Target: intracellular sulfur oxidation protein DsrF, from BD1-7 clade bacterium (possibly one domain of it).

Target sequence: MQYLYILRKPPYQGTLTRESLDMALATAAFDQQVQILFLGDGVFALKDKQQTETLQRKNISKTLPALELYDINDVFVCAQSLADRGMADKPLCISPTLINSAEINDKIRAADKVITL

Starting design, a 74-residue minibinder: SRRREYVLRRDGNEFRYVFYFEDESDEEIEEFFRKLDKFVQKRIENGLFDDMSDEEKESFFRRFFDIWLAIKRQ

The two are predicted to dock like this:
């Protein structure tokens, strides 16, 4: 099945970002097709490693570059969410595909399961 | 239910987690552990267990099992 994981919460607020990434990796490990979308405050997980490292941030910074090792190649980010947060021209720790609201709606409609966190 | 213990050994330390299987066949349980072993090995190689507390490890194994069950039921 096609799973779409939508990450909307900032990485410094609890453990939801790390847990969501772990869930996506496990889903892919069970031979499901997995896409990840960073939306809203979720885009802060993509900031370059120059940010202050917490334990949660350190785990996220290791997990994000490893996504392709788990056959997760479809990683998207909302372009407007980046722009709204002053990140449109900032380096990111990985290279997600920038998508707009129409494309986001298309991804949601195409998925068999949408997991929003 | 059928009880299976998984042991994670790293740097002279052990972490143990118990899985409880209900209606799963022997073949399904074997496949689960093959996938779990492969998944754990990848995480060790990436250093992703290095900073996890025992509580976080327990949550990780619980989530892995719950996702497997959810996928089986779809």
């Amino acid at each position: 099945m096609q799973y779409l994981y939508i990450l909307r919460k900032p990485p410094y607020q609890g453990t939801l970002t790390r847990e969501s990434l772990d869930m996506a990796l496990a889903t892919a490990a069970f031979d499901q097709q997995v896409q990840i979308l960073f939306l809203g405050d979720g885009v802060f997980a993509l900031k370059d490693k120059q940010q202050t490292e917490t334990l949660q941030r350190k785990n996220i910074s290791k997990t994000l570059p490893a996504l392709e090792l788990y056959d997760i190649n479809d990683v998207f980010v909302c372009a407007q969410s980046l722009a709204d947060r002053g990140m449109a021209d900032k380096p990111l720790c990985i290279s997600p595909t920038l998508i707009n609201s129409a494309e986001i709606n298309d991804k949601i409609r195409a998925a068999d399961k949408v997991i929003t966190l | 239910s059928r009880r299976r213990e998984y042991v994670l050994r790293r740097d002279g330390n052990e972490f143990r987690y118990v899985f409880y299987f209900e209606d799963e066949s022997d073949e399904e349980i074997e496949e689960f552990f093959r996938k779990l072993d492969k998944f754990v090995q990848k995480r060790i190689e990436n250093g992703l267990f290095d900073d996890m507390s025992d509580e976080e490890k327990e949550s990780f194994f619980r989530r892995f099992f719950d996702i497997w069950l959810a996928i089986k039921r779809q």

All structures and effects described here are computed by a prediction model, not measured, and real binding may differ.

### Variant 1: R43M and E56D

Q: In the starting design, which is the first working design, R43 on the binder's helix 1 forms a salt bridge with target D22. On helix 2, binder E56 forms a salt bridge with target R18 and a hydrogen bond with target Q56. What happens when R43 becomes uncharged methionine and E56 becomes the shorter aspartate?

A: By the model, this variant is much less likely to bind, so the starting design stays. M43 has only a backbone hydrogen bond to target Y70. D56 keeps the salt bridge with R18 but loses the bond to Q56, and binder R63 no longer touches target M23. Lost polar pairing may be part of the cause, but the two substitutions come together and neither can be singled out.

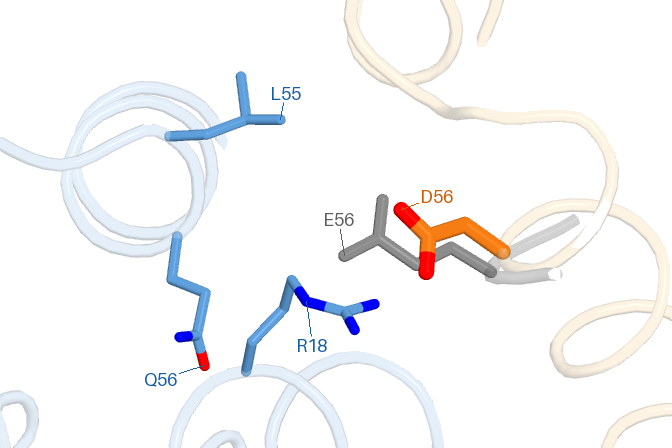
The E56D substitution, with the old side chain in gray, the new one in orange and target residues R18, L55 and Q56 in blue. Throughout, dashed lines are the polar contacts of just the one model drawn; only those that persist from model to model count as bonds in the text.

### Variant 2: M52K

Q: Binder M52 sits in the loop between the helices, near target R18 but without firm contact. Does a long, positively charged lysine find a use here?

A: It finds a partner, yet the predicted effect is strongly negative, and the substitution is dropped. K52 forms a salt bridge with target D22 but also brings its positive charge close to R18. Binder I67 loses its contact with target A26. Repulsion between the like charges probably outweighs the new pairing.

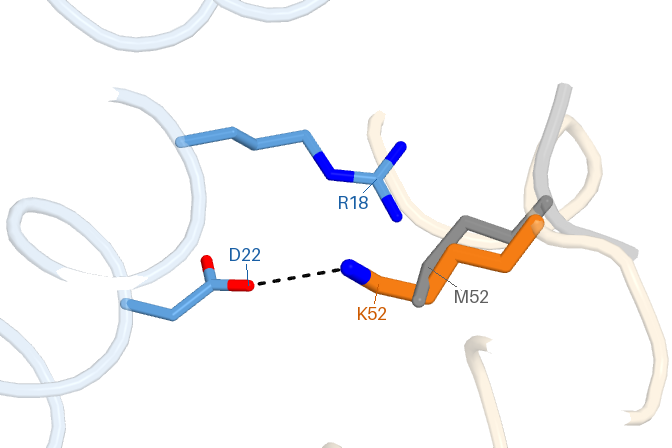
The M52K substitution beside target residues R18 and D22.

### Variant 3: N46L and I67V

Q: Binder N46, near the end of helix 1, lies close to target K62, A66, L69 and Y70 without settling against any of them. Binder I67, on helix 2, rests on target M23, A26, T27 and F30. What if N46 becomes greasy leucine and I67 becomes the slightly smaller valine?

A: The modelled interface improves, and both substitutions are carried forward. L46 now packs against target L69, while V67 keeps all four of its predecessor's contacts. A nonpolar side chain suits L69 better than a polar one, which may explain the gain, although the pair is never separated.

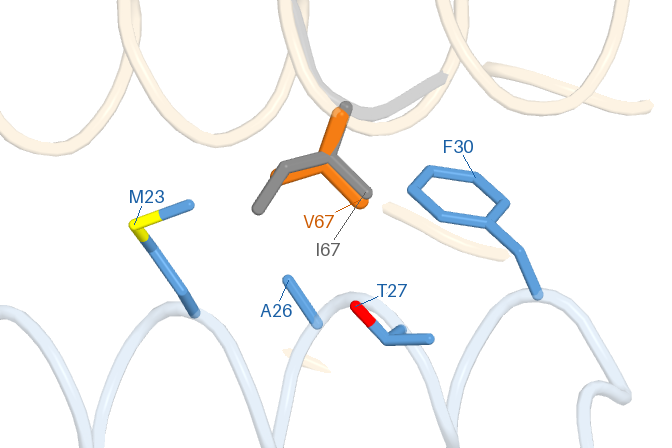
The I67V substitution among target residues M23, A26, T27 and F30.

### Variant 4: D51N

Q: In the working design, binder D51 lies in the loop and packs against target L55. Asparagine is almost the same size but has no charge. Does the charge matter?

A: Hardly, according to the model: binding is about as likely as before, and D51 stays. N51 still packs against L55, and neighboring binder D50 picks up a salt bridge with target K62. The similar size of the two side chains probably keeps the contact intact.

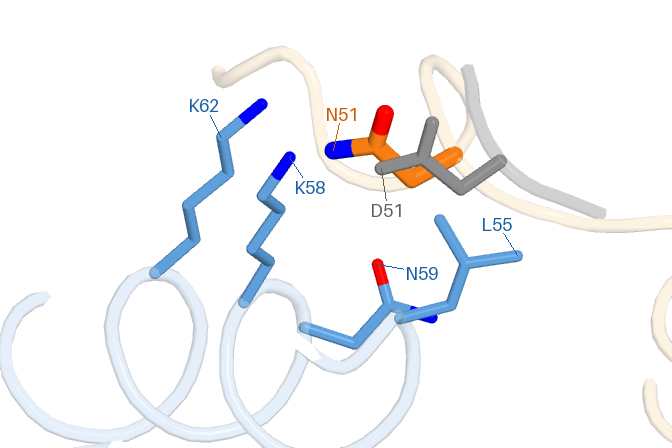
The D51N substitution near target residues L55, K58, N59 and K62.

### Variant 5: D51Y

Q: Take the same loop position, where D51 touches only target L55, and try a large aromatic side chain. Does more reach bring a better interface?

A: It brings more contacts but no predicted benefit, so the working design is unchanged. Y51 packs against target L55, K58, N59 and K62. Elsewhere, binder L48 gains a backbone hydrogen bond to N59, E56 packs on target R18, and F60 packs on target D22. The contacts do not explain why all this adds nothing.

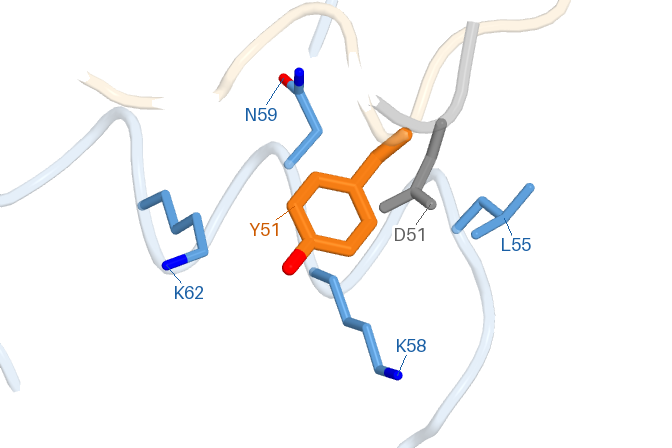
The D51Y substitution with target residues L55, K58, N59 and K62.

### Variant 6: F39Y and D51E

Q: Binder F39, on helix 1, packs against target L25, A26, A29 and Y70. D51 again touches L55. Tyrosine adds a hydroxyl group to the first, and glutamate lengthens the second. Do these changes help?

A: The model sees no real difference, and neither is kept. Y39 holds on to L25, A29 and Y70 but gives up A26. E51 still packs on L55 and adds a salt bridge with target K58. Tyrosine stays aromatic and close to phenylalanine in size, which may be why most of its contacts survive.

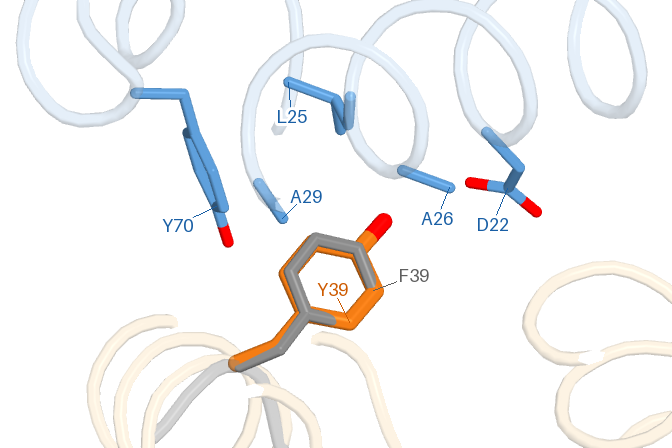
The F39Y substitution with target residues D22, L25, A26, A29 and Y70.

### Variant 7: E56Q

Q: In the working design, binder E56 on helix 2 pairs with target R18 through a salt bridge. Glutamine matches it in size but carries no charge. How much is that charge worth?

A: Very little here, since the predicted likelihood of binding barely moves; E56 remains. Q56 loses the salt bridge but packs against R18, and binder D51 now packs on target K58. The similar size of glutamine may let it stay against R18 without the charge.

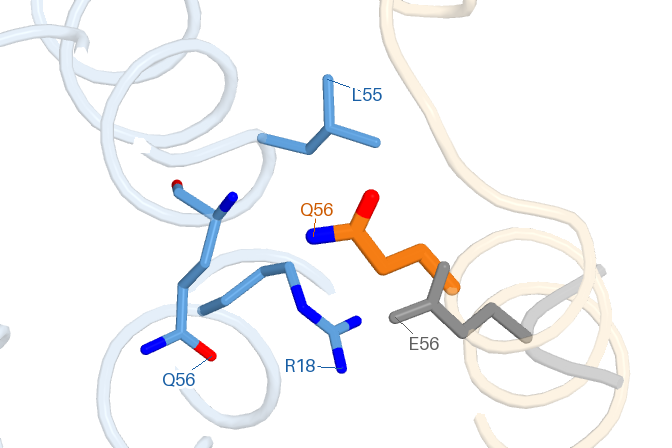
The E56Q substitution near target residues R18, L55 and Q56.

### Variant 8: R63I

Q: Binder R63, on helix 2, forms a salt bridge with target E19 and packs against target M23. Isoleucine would give up the charge for a compact, greasy side chain. Is that a good trade?

A: By the model, yes: this variant is more likely to bind and becomes the working design. I63 packs against E19, D22 and M23. Binder R62 now forms a salt bridge with E19, S59 a hydrogen bond with it, and E56 packs on target R18. Isoleucine probably suits nonpolar M23, while R62 takes over the charge pairing.

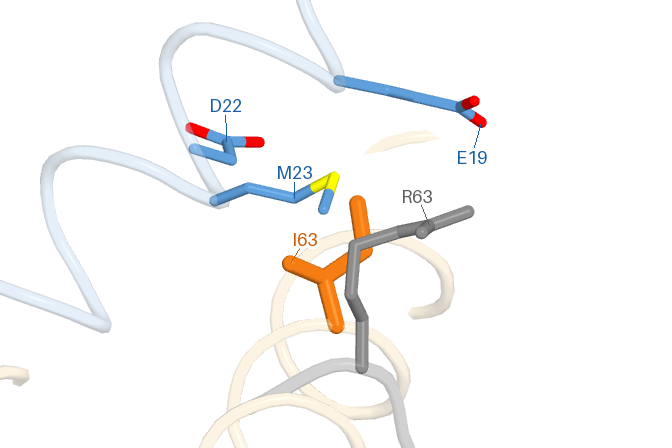
The R63I substitution among target residues E19, D22 and M23.

### Variant 9: F64K

Q: Next along helix 2, binder F64 packs against target A26, A29 and F30. Can lysine, also long but charged, take its place?

A: The modelled interface deteriorates badly, and F64 stays. K64 still reaches A26 and F30 but not A29. Salt bridges from binder R43 to target D22 and from binder E56 to target R18 disappear too, as does E56's packing on R18. A charged group is likely a poor match for this nonpolar patch.

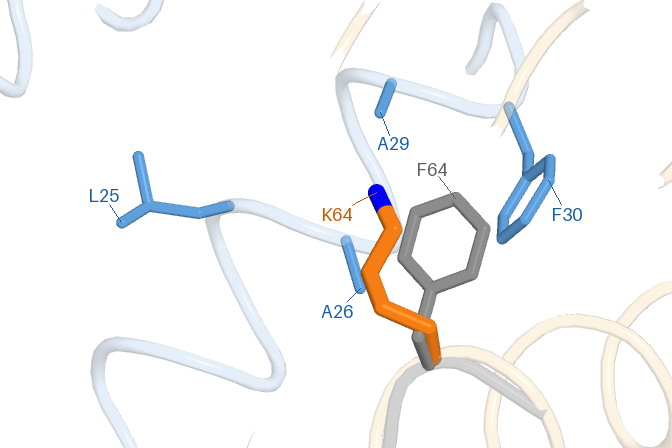
The F64K substitution with target residues L25, A26, A29 and F30.

### Variant 10: R43K and W68F

Q: Binder R43 pairs with target D22, and binder W68, on helix 2, packs against target F30. What if each is replaced by a smaller relative, lysine for arginine and phenylalanine for tryptophan?

A: The prediction stays roughly level, so neither substitution is adopted. K43 keeps the salt bridge and F68 keeps its place on F30, though binder V67 loses its own contact with F30. Both replacements preserve the character of the original, positive in one case and aromatic in the other, which fits the small effect.

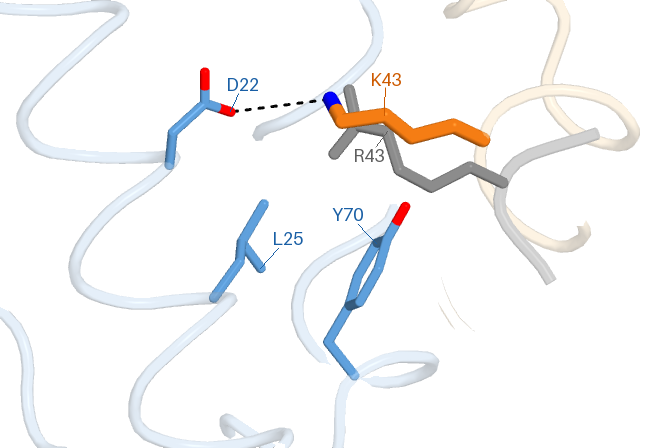
The R43K substitution, made here alongside W68F, near target residues D22, L25 and Y70.

### Variant 11: R43E and G47A

Q: Now the charge at position 43 is reversed, from R43, which pairs with target D22, to glutamate. At the same time G47, a binder loop residue lying near target K62 without firm contact, becomes alanine. Does the interface tolerate this?

A: It seems to, as the model finds no clear change, and the working design stands. E43 loses the salt bridge but forms a hydrogen bond with target Y70. A47 remains only near K62, and binder L46 gains packing on target A66. Losing the salt bridge might be expected to cost something, and the contacts do not settle why it doesn't.

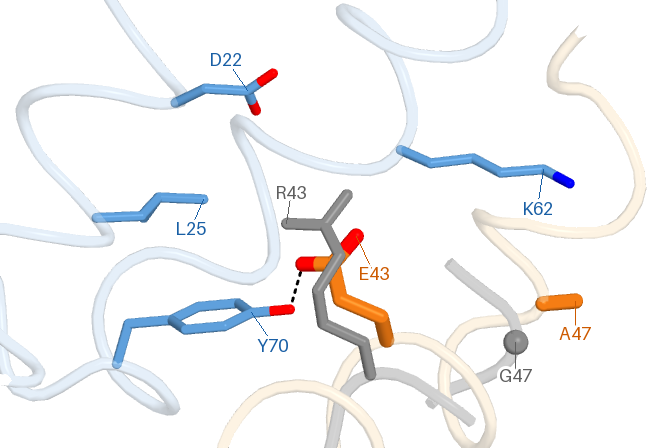
The R43E and G47A substitutions with target residues D22, L25, K62 and Y70.

### Variant 12: R43K

Q: Here lysine replaces R43 on its own. With target D22 as the partner, does it matter which positive side chain does the pairing?

A: Apparently not: the variant is predicted to bind about as well as the working design, which keeps R43. K43 forms the same salt bridge with D22. The shared positive charge is the likely reason.

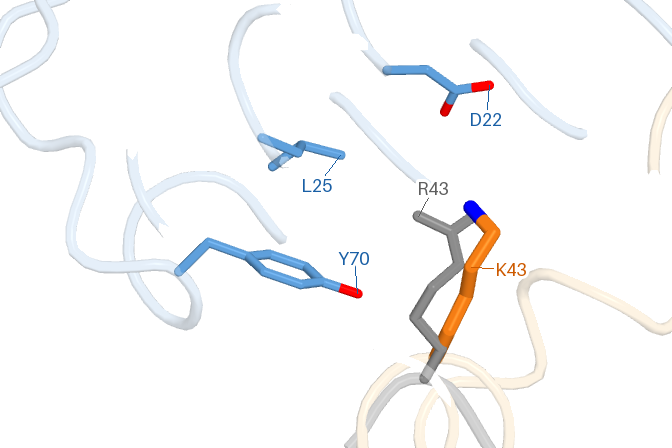
The R43K substitution, made alone, near target residues D22, L25 and Y70.

### Variant 13: F15Y

Q: Binder F15 sits on strand 2 and has no steady contact with the target. Can an added hydroxyl group there affect binding?

A: The predicted effect is close to nil, and F15 is retained. Y15 does not touch the target either, so there is little at the interface for the substitution to alter.

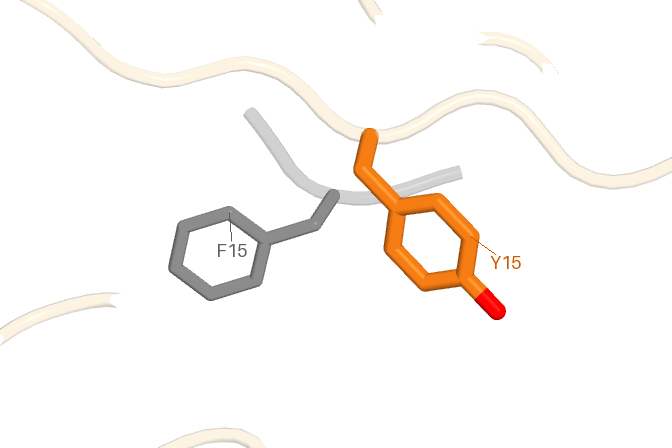
The F15Y substitution, with no target residue close enough to be drawn.

### Variant 14: F32A and L48G

Q: Binder F32, on helix 1, packs against target F30, and binder L48, in the loop, packs against target K62 and Y70. What remains when both are cut back to tiny residues?

A: Too little, it seems: the variant is far less likely to bind, by the model, and is set aside. A32 only just reaches F30, and G48 has no steady contact. Binder E56 stops packing on target R18, and V67 on F30. New contacts from binder F39 to Y70 and from L46 to target A66 do not compensate. Lost nonpolar bulk is the probable cause, but the shares of the two substitutions are unknown.

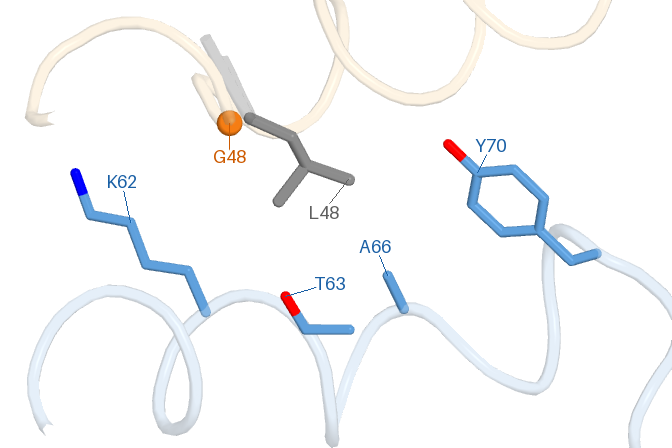
The L48G substitution with target residues K62, T63, A66 and Y70.

### Variant 15: I63Y

Q: Binder I63 now packs against target E19, D22 and M23. Would tyrosine, larger and able to form hydrogen bonds, do more?

A: The predicted effect is strongly negative, and I63 stays. Y63 forms a hydrogen bond with E19 and packs on E19 and M23, but loses D22. Binder S59 and R62 both lose their bonds to E19, and V67 its contact with M23. The larger side chain may crowd out its neighbors.

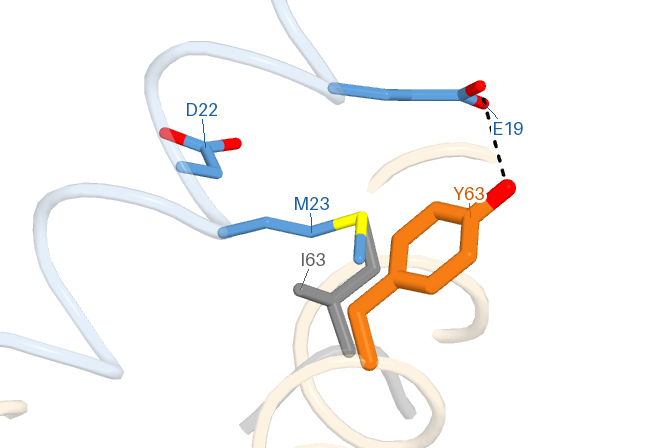
The I63Y substitution with target residues E19, D22 and M23.

### Variant 16: R62Q and I63F

Q: Binder R62 forms a salt bridge with target E19, beside I63 on its E19, D22 and M23 site. What if R62 loses its charge and I63 becomes phenylalanine, which is bulky but has no polar group?

A: The modelled interface deteriorates, clearly though not drastically, and the working design holds. Q62 has no steady contact. F63 packs on D22, M23 and target A26 but not E19. Binder D51 and E56 lose their salt bridges with target K62 and R18, and binder E31 comes near the like charge of target D31. Lost charge pairing probably contributes, but the two substitutions cannot be separated.

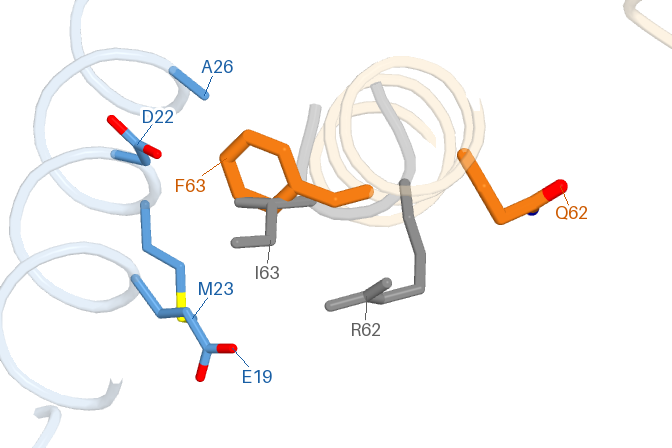
The R62Q and I63F substitutions near target residues E19, D22, M23 and A26.

### Variant 17: L48Q and I63F

Q: Phenylalanine returns at position 63, this time with L48 changed to glutamine. L48 packs on target K62 and Y70. Can a polar side chain serve there instead?

A: The model rates this pair much less likely to bind, and it is not kept. Q48 hydrogen-bonds to Y70 and to the backbone of K62, and still packs on Y70. F63 touches only E19, while binder S59 and R62 lose their bonds to that residue. New hydrogen bonds evidently do not make up for the rest, though which substitution costs more is unclear.

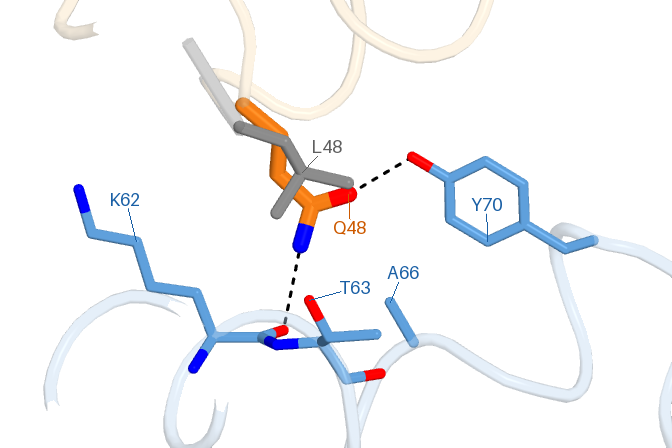
The L48Q substitution with target residues K62, T63, A66 and Y70.

### Variant 18: K35E

Q: Binder K35, on helix 1, packs against target F30 and forms a salt bridge with target D31. Glutamate reverses its charge. Is the pairing essential?

A: Not in this prediction, which shows no meaningful shift, so K35 stays. E35 still packs on F30 but loses the salt bridge, and binder F32 loses its contact with F30. The contacts alone would suggest some cost, and they do not explain why none appears.

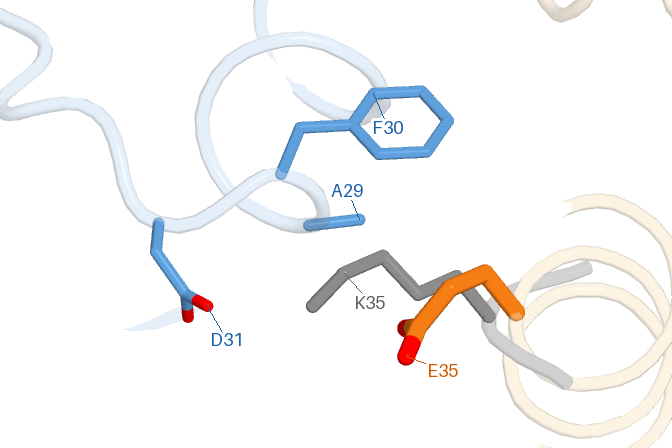
The K35E substitution near target residues A29, F30 and D31.

### The best design

The best design carries N46L, I67V and R63I, and the model rates it far more likely to bind than the starting design.

Final design: SRRREYVLRRDGNEFRYVFYFEDESDEEIEEFFRKLDKFVQKRIELGLFDDMSDEEKESFFRIFFDVWLAIKRQ

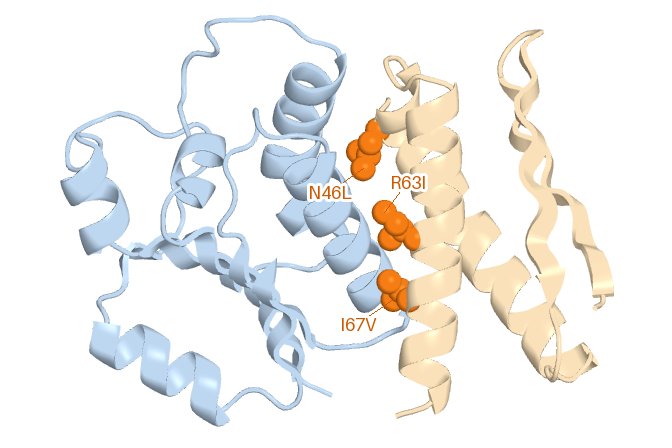
The whole final complex, with the target in pale blue, the binder in pale orange and the side chains that differ from the start as orange spheres.

### What this target wants from a binder

The predictions favor a nonpolar face on the binder's two helices, set against target M23, A26, A29 and F30. At binder position 64 an aromatic side chain looks important, and lysine is strongly disfavored. Position 67 suits a medium-sized nonpolar residue such as valine. Position 63 favors isoleucine: it beats arginine, tyrosine does much worse, and phenylalanine appears only in pairs that fail.

Near target L69 and Y70, leucine at positions 46 and 48 is the favored choice, though the evidence comes from paired substitutions. Bulk at position 32 may matter too, with the same caution.

Charge needs more care. R62 seems useful opposite target E19, but its loss is tested only together with I63F. A positive residue at 43 pairs with target D22, and lysine serves as well as arginine; even glutamate is tolerated alongside G47A. Single substitutions at 35, 51 and 56 also change little, so a salt bridge there is not clearly needed. What to avoid is a positive charge at position 52, close to target R18.

Finally, more contacts do not guarantee a better prediction, as D51Y shows. The favored changes place compact, nonpolar side chains against nonpolar parts of the target while leaving neighboring contacts in place.